# Tuning an antibody against RPABC3

The target is RPABC3 from Basidiomycota, a subunit shared by RNA polymerases I, II and III, and the binder is an antibody Fv. All structures and binding effects here are computed predictions rather than laboratory measurements.

Target sequence: MAAAGILFDDLFTIRELDKGGPKFDRVSRLEAHSDNHDMNVTLDFHNELFPIQDKEKFSLALASDLNVDPTGQKDALDLSRLPSGTLADEWEYVMYGKVYKFDEGTQEKVKVYISFGGLLMCLEGNYRHISQITVGSEIYSLMRKS

Starting design: VH: QVQLQQSDAELVKPGASVKISCKASGYDFTAIAIHWVKQKPEQGLEWIGYIRLLLGRIKYNEKFKGKATLTADKSSSTAYMQLNSLTSEDSAVYFCKMGFYAYWGQGTTLTVSS VL: DIVMTQSQKFMSTSLGNRVSVTCKASQNIGKRLAWFQQKPGQSPKTLIYSAEFRYSGVPDRFTGSGSGTDFTLTINNVQSEDLAEYFCQQSKSRPLTFGGGTKLEIK

In silico complex, binder last:
Amino acid sequence: MAAAGILFDDLFTIRELDKGGPKFDRVSRLEAHSDNHDMNVTLDFHNELFPIQDKEKFSLALASDLNVDPTGQKDALDLSRLPSGTLADEWEYVMYGKVYKFDEGTQEKVKVYISFGGLLMCLEGNYRHISQITVGSEIYSLMRKS
Amino acid sequence: QVQLQQSDAELVKPGASVKISCKASGYDFTAIAIHWVKQKPEQGLEWIGYIRLLLGRIKYNEKFKGKATLTADKSSSTAYMQLNSLTSEDSAVYFCKMGFYAYWGQGTTLTVSS
Amino acid sequence: DIVMTQSQKFMSTSLGNRVSVTCKASQNIGKRLAWFQQKPGQSPKTLIYSAEFRYSGVPDRFTGSGSGTDFTLTINNVQSEDLAEYFCQQSKSRPLTFGGGTKLEIK
């Protein structure tokens, strides 16, 4: 059951980091696979702000709105329903961006492309898990270690 | 490179207020929370709270509610901590730090004169 | 509040030796633990995150281990620049809390 504004969420495990070597000093590219929805993600990120290594897990949410409870009540966030600890609403790394492409191929293998100020995400998998994401929409990525 | 630069040391009188700044550079200021920590030699390190501007979140350690007020200015990439009603117990080094475990600022020494 | 305890306040060693700094949590924190190094007159610097992973730029001689309540920072092949205070921090629950610190002296 998803709260308003959450378009996608899952737990990912890093498969590869900086395949082919890093392209920029402080930016890494991760490739990861999700535990629940069988999704693949490729994501550019600031590796000093969100240090992460192969085989680590992280939670990823995509949200259309950051209307989170400013008082810190964790039951105001969709992810507060996960069996995570008392810091479930303590997102570690947040980026703001725009959906620029949706490649609809077959419904079993679609791709959505998001740019966070030049840091790129490609999220790939079954359409039913990313159907609420539309080209041109503004989107937030919310990430935390598991 | 990522840096947190704090304002200079302060010498203030009891009962006054002080505002310590923490300017972030080398990264998107809104991507991660800024935490504040108090350090005294015999009392060790105490977490004061954090501010995450993008999410509109401010959290305080109960011990510092009413003592500390956290704010931030996105346009200058600067976080602020105001300490009110100062006493000699507030004399300490205060650090800002990035997230749970990233970079620390250089610290700001606050001396409250008796 | 989760209490973080570092039972050794001072440790002394020689160059090239191996030392272990311990940290105990008053309740299960999983791997939500970081280790920091603070040299005299300086701000803390991050060594280890998530109990076991080195932060960017940290030498291989620093390793972290443990989960749940018992955690260890191990320094292999101790160097003169390792003269510092080492402390742990939990990030499982608010308020975030720190260990009392362990000062390492090098003979």

Residues are numbered sequentially along each chain, not by an antibody scheme.

The starting design sits against the target's W91–V94 stretch and nearby loops. Heavy-chain A31 pairs backbone to backbone with target V94, while heavy-chain L54 and L55 cover that valine's side chain. Heavy-chain Y101 and light-chain Y49 and Y55 gather around target P51, and arginines from both chains reach the acidic target residues D89 and E90.

Each mutant is compared with its parent, the best design so far.

## 1. Heavy-chain Y27L, F100Y, Y101R; light-chain S93M

In the parent, heavy-chain Y27 rests on target L49 and heavy-chain F100 on target E92. Heavy-chain Y101 covers target P51 and hydrogen-bonds to target E92 and K145. Light-chain S93 only grazes the target.

It would seem from the model that these mutations leave affinity much lower. No reliable pose emerges. One suspect is heavy-chain Y101R, which removes a well-connected ring and brings positive charge toward target K145.

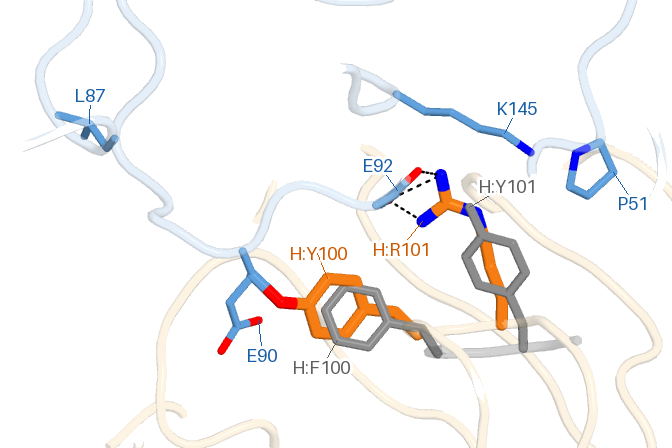
Heavy-chain Y101R and F100Y near target P51, E92 and K145, with old side chains gray, new ones orange and target residues blue. The close-ups each come from a single predicted structure, whose polar contacts are dashed; only those that persist from model to model count as bonds in the text.

## 2. Heavy-chain A31N, Y101N; light-chain R54K

Besides its backbone pairing, heavy-chain A31 touches target Y93. Heavy-chain Y101 links target P51, E92 and K145, and the backbone of light-chain R54 bonds to target Q53.

The predicted interface after these mutations is far less stable, and the antibody cannot be placed with confidence. Asparagine may be too short to replace the tyrosine and too polar beside target Y93, but these effects cannot be separated.

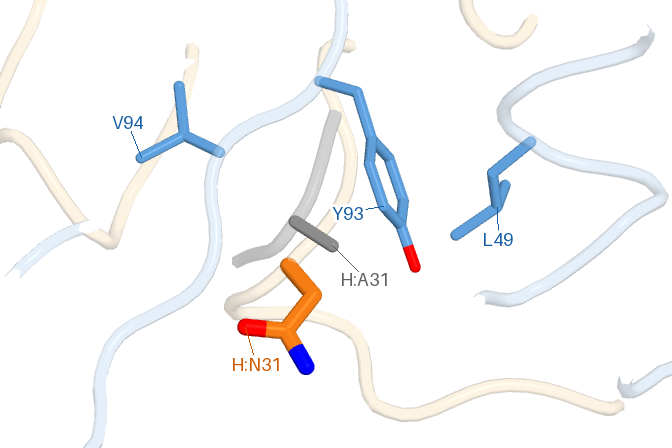
Heavy-chain A31N beside target L49, Y93 and V94.

## 3. Heavy-chain R57Y; light-chain F53N, K92E

Heavy-chain R57 forms a salt bridge with target D89. Light-chain F53 lies against target Q53 and E56, and light-chain K92 brushes target T86 and L87.

Incorporating these mutations is expected to leave affinity about the same. The new tyrosine rests on target A88 and D89, the asparagine hydrogen-bonds to target E56, and the glutamate finds no steady partner. The new contacts may offset the lost salt bridge.

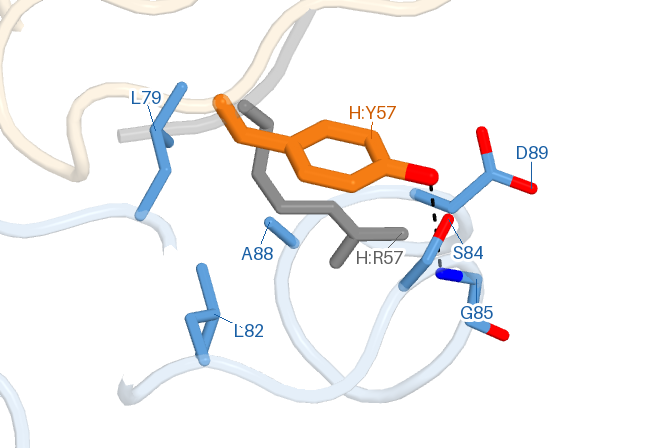
Heavy-chain R57Y near target A88 and D89, with the old binder laid onto the new pose.

## 4. Heavy-chain L55Y; light-chain R32L, Y49H, Y55M

Heavy-chain L55 contacts target L66 and V94, and light-chain R32 sits near the like-charged target R144. Light-chain Y49 and Y55 flank target P51, the former bonding to target I52, Q53 and E56, the latter to the backbone of target E48.

Predicted affinity appears to fall sharply, with no dependable pose. Aromatic rings pack well against proline, so replacing both tyrosines may outweigh any relief of charge repulsion.

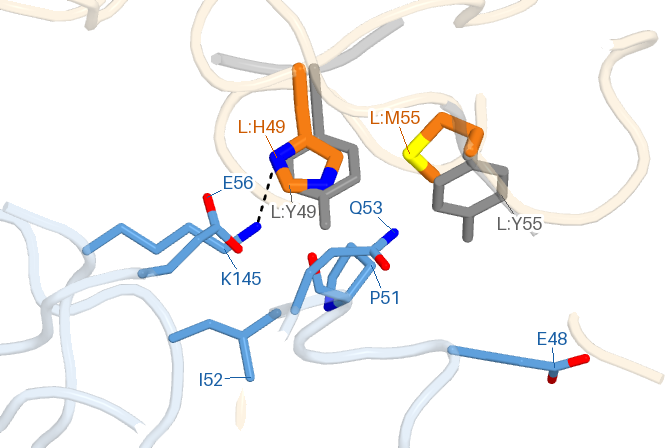
Light-chain Y49H and Y55M around target E48, P51, Q53 and E56.

## 5. Heavy-chain A33P; light-chain R32K, Y55F, S91D

Heavy-chain A33 has no steady contact, and light-chain S91 skims target L87. Light-chain R32 faces target R144, while light-chain Y55 bonds to the backbone of target E48.

The modelled interface after these mutations is plausibly less stable. The phenylalanine cannot make that bond, the lysine remains near target R144, and the aspartate approaches target E92. Adding another like-charge pairing probably hurts, as may the lost bond between heavy-chain Y101 and target K145.

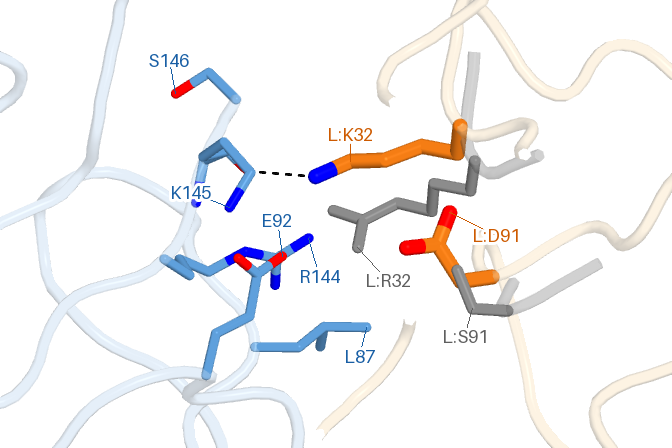
Light-chain R32K and S91D near target E92, R144, K145 and S146.

## 6. Heavy-chain G56D, Y101F, A102S; light-chain R32K

Heavy-chain G56 has no steady partner, and heavy-chain A102 grazes target E48. Heavy-chain Y101 hydrogen-bonds to target E92 and K145, and light-chain R32 neighbours target R144.

Incorporating these mutations is predicted to reduce affinity. The phenylalanine leans on target K145 but gives up the hydrogen bonds and the contact with target P51, suggesting that the tyrosine hydroxyl matters. The lysine preserves the repulsion, while the aspartate and serine add little.

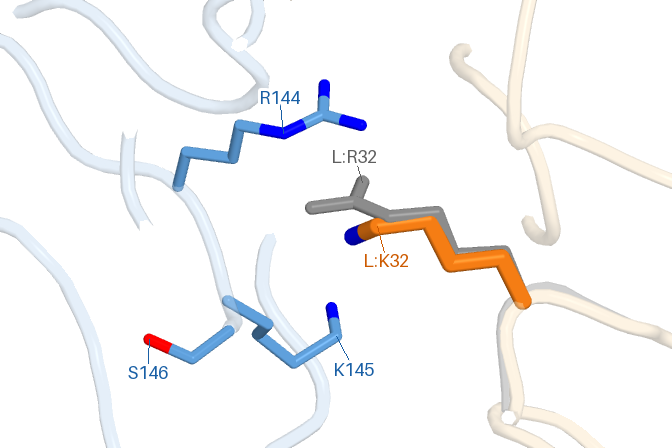
Light-chain R32K beside target R144, K145 and S146.

## 7. Heavy-chain Y50R, R57F; light-chain Y55W, S93D

Heavy-chain Y50 hydrogen-bonds to target E90, and heavy-chain R57 pairs with target D89. Light-chain Y55 contacts target E48 and P51, while light-chain S93 makes only glancing contact.

The calculations suggest that these mutations leave affinity roughly where it was. The pose shifts: the new arginine forms salt bridges with target D75 and E90, the phenylalanine meets target L66, K74 and D75, and the tryptophan stays on target P51. The aspartate lands unfavorably near target D89, so gains and losses may cancel.

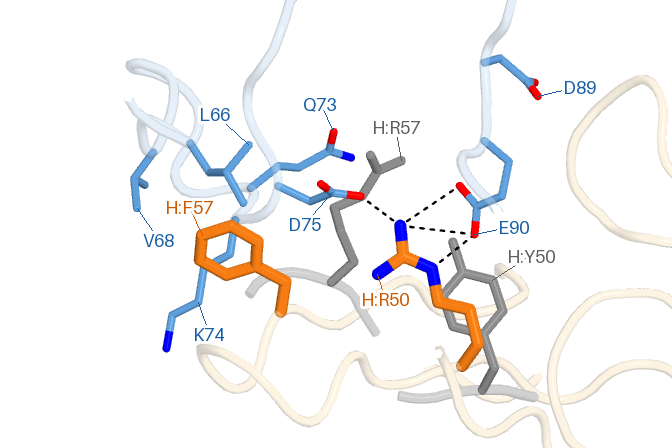
Heavy-chain R57F and Y50R among target L66, K74, D75 and E90.

## 8. Heavy-chain G56R, Y103F; light-chain S50V

Heavy-chain G56 lacks a steady contact, heavy-chain Y103 hydrogen-bonds to target E48, and light-chain S50 brushes target E56 and K145.

The computed interface is plausibly as stable as before. The phenylalanine moves onto target L49, the valine meets target K145, and the arginine only skims target D75. Added packing may compensate for the hydrogen bonds lost from heavy-chain positions 101 and 103.

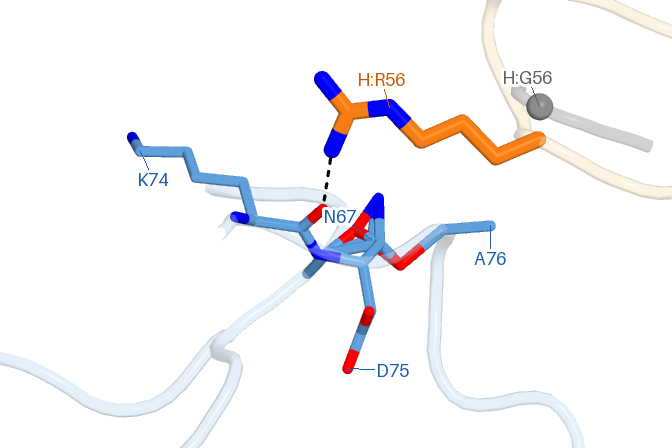
Heavy-chain G56R near target K74 and D75.

## 9. Heavy-chain F29I, A31L, I58T; light-chain Y55F

Heavy-chain F29 and I58 make no steady target contact. Heavy-chain A31 touches target Y93 and pairs with target V94, and light-chain Y55 bonds to the backbone of target E48.

Incorporating these mutations is expected to lower affinity. In a shifted pose, the leucine touches target V94 without the backbone pairing, and the phenylalanine touches target E48 without bonding. The isoleucine and threonine stay off the target, though they could alter the loops' shape.

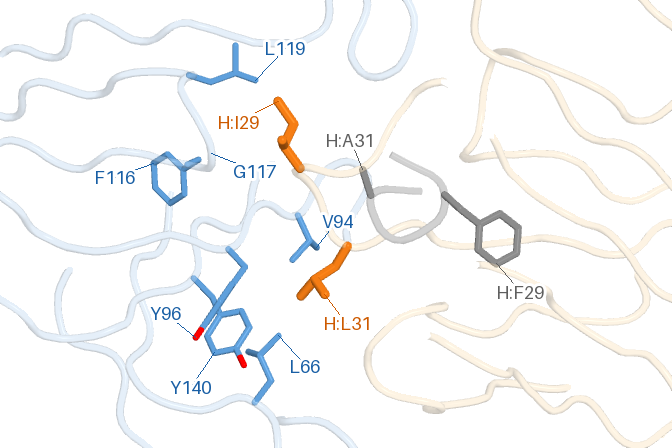
Heavy-chain A31L and F29I with target V94, Y96 and Y140.

## 10. Heavy-chain A31L, I32V; light-chain K92E

Heavy-chain A31 and I32 sit against target Y93 and L49, respectively. Light-chain K92 grazes target T86 and L87.

It would seem that these mutations leave predicted affinity higher, and this mutant becomes the parent. Here the leucine keeps the backbone pairing with target V94 and nestles among target H46, L49, Y93 and M95. The valine touches target L49 and Y93, while the glutamate hardly engages. Fuller hydrophobic packing is a likely reason, although mutant 9 shows that the leucine does not guarantee a gain.

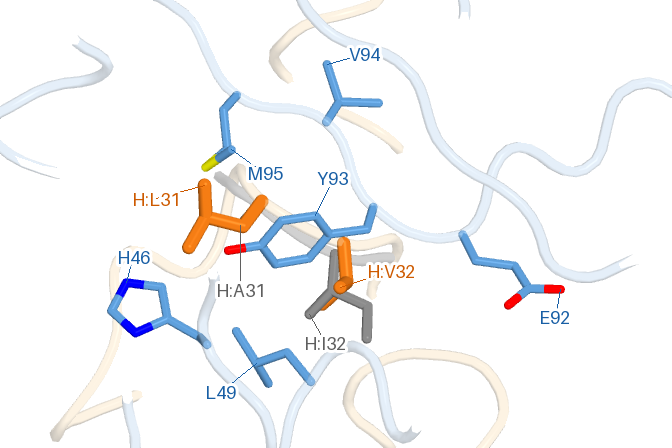
Heavy-chain A31L and I32V against target H46, L49, Y93, V94 and M95.

## 11. Heavy-chain L31E, V32Y, L55I, R57K

Heavy-chain L31 and V32 cover the patch around target L49 and Y93. Heavy-chain L55 contacts target L66 and V94, and in this parent heavy-chain R57 pairs with target D75.

The predicted interface after these mutations is much less stable, and no convincing pose remains. Burying a glutamate in a largely nonpolar patch is probably costly, and the bulky tyrosine may crowd it further.

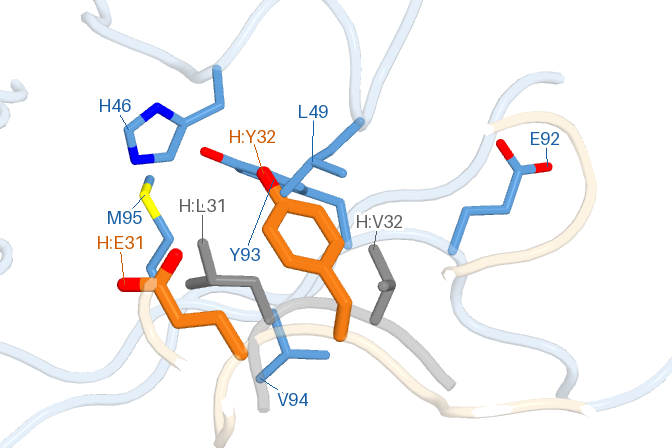
Heavy-chain L31E and V32Y near target L49, Y93 and M95, with the mutant laid onto the parent's pose.

## 12. Heavy-chain Y50H; light-chain F53N, S93I

Heavy-chain Y50 bonds to target E90, light-chain F53 lies on target Q53 and E56, and light-chain S93 has no steady partner.

Incorporating these mutations should not appreciably alter predicted affinity. The histidine contacts target D89, the asparagine again bonds to target E56, and the isoleucine stays clear. Light-chain R94 loses its salt bridge to target E90 while light-chain E92 gains one to target R144, perhaps an even trade.

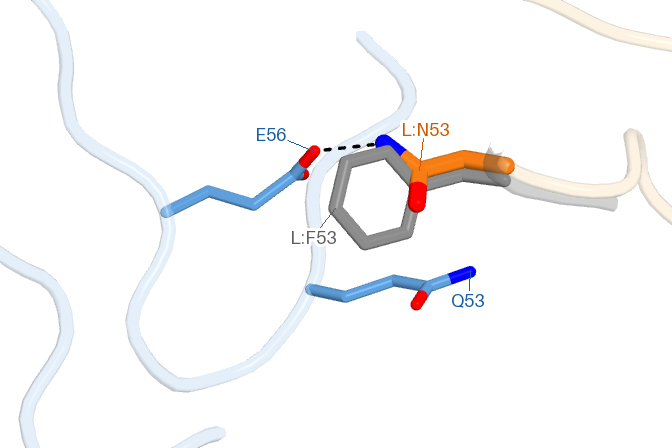
Light-chain F53N beside target Q53 and E56.

## 13. Heavy-chain Y27K, R57P; light-chain R94Q

Heavy-chain Y27 now packs against target R26, H46 and L49 and hydrogen-bonds to target R26 and E48. Heavy-chain R57 and light-chain R94 form salt bridges with target D75 and E90, respectively.

These mutations appear to leave modelled affinity lower. The pose shifts, the lysine has no steady contact, and the proline and glutamine merely skim the surface. Losing the ring along with the salt bridges, with little in return, likely explains the decline.

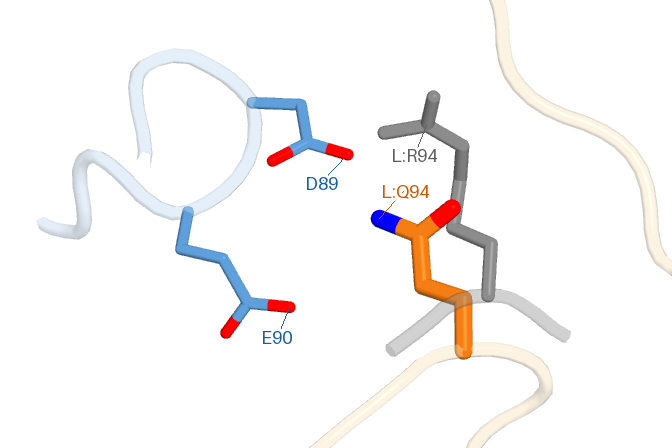
Light-chain R94Q near target D89 and E90.

## 14. Heavy-chain I34L, G56A, A102L; light-chain R32H

Heavy-chain I34 makes no steady contact. Heavy-chain G56 brushes target D75, heavy-chain A102 grazes target E48 and L49, and light-chain R32 lightly touches target E92, K145 and S146.

The computed interface after these mutations is plausibly more stable, so this mutant becomes the parent. Heavy-chain L102 reaches target L49 and P51, and the mostly neutral histidine settles against target R144 and S146. The other new residues have little or no contact. Extra nonpolar packing and less positive charge near target R144 may both contribute.

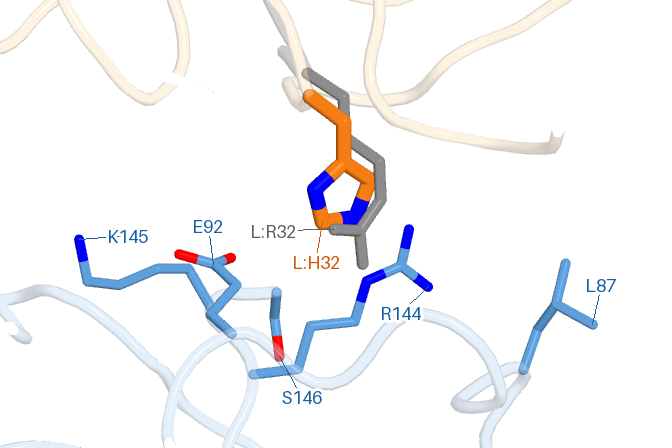
Light-chain R32H beside target R144, K145 and S146.

## 15. Heavy-chain T30I, Y101F, L102I

Heavy-chain T30 grazes target V94. Heavy-chain Y101 covers target P51 and bonds to target E92 and K145, while heavy-chain L102 contacts target L49 and P51.

Incorporating these mutations is predicted to reduce affinity greatly, leaving no trustworthy pose. The tyrosine hydroxyl is missing again, and isoleucine, which branches close to the backbone, may fit poorly at either site.

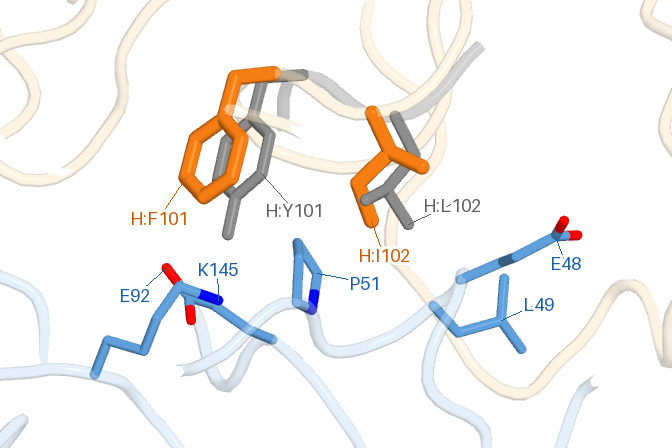
Heavy-chain L102I and Y101F near target L49, P51, E92 and K145.

## The resulting design

Mutant 14 is the best overall, with a confidently modelled interface and predicted binding far better than the start. It carries heavy-chain A31L, I32V, I34L, G56A and A102L, plus light-chain R32H and K92E.

Final design: VH: QVQLQQSDAELVKPGASVKISCKASGYDFTLVALHWVKQKPEQGLEWIGYIRLLLARIKYNEKFKGKATLTADKSSSTAYMQLNSLTSEDSAVYFCKMGFYLYWGQGTTLTVSS VL: DIVMTQSQKFMSTSLGNRVSVTCKASQNIGKHLAWFQQKPGQSPKTLIYSAEFRYSGVPDRFTGSGSGTDFTLTINNVQSEDLAEYFCQQSESRPLTFGGGTKLEIK

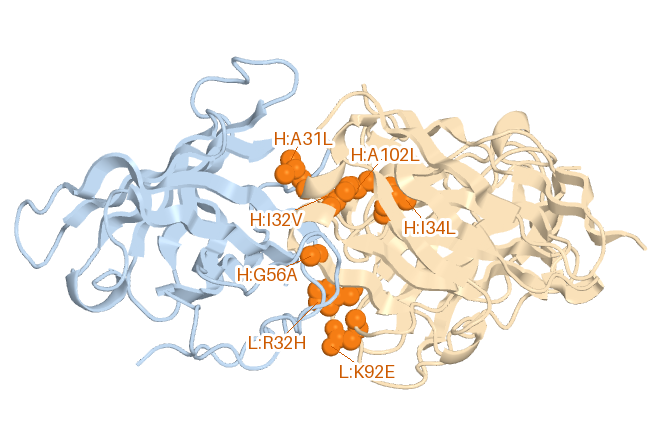
The final complex, with the target pale blue, the binder pale orange and side chains that differ from the start as orange spheres.

## What this target wants

The predictions favor nonpolar cover over target L49, P51 and Y93–Y96. Heavy-chain L31, V32, L54, L55 and L102 supply it, with the backbone pairing to target V94 intact. Because mutations came in groups, each position's role is an inference.

They also favor tyrosines that both pack and hydrogen-bond, at heavy-chain 27 and 101 and light-chain 49. Every mutant replacing one of these fares worse, even with phenylalanine at heavy-chain 101. Light-chain 55 seems to suit tyrosine or tryptophan, while heavy-chain 50 and light-chain 53 are more tolerant.

Charges should complement the target. Heavy-chain R52 and R57 and light-chain R94 face target D89 and E90, though an aromatic ring can stand in at heavy-chain 57. Light-chain H32 and E92 suit target R144. The predictions discourage positive charge beside that arginine, an acid next to target E92, and polar side chains at heavy-chain 31.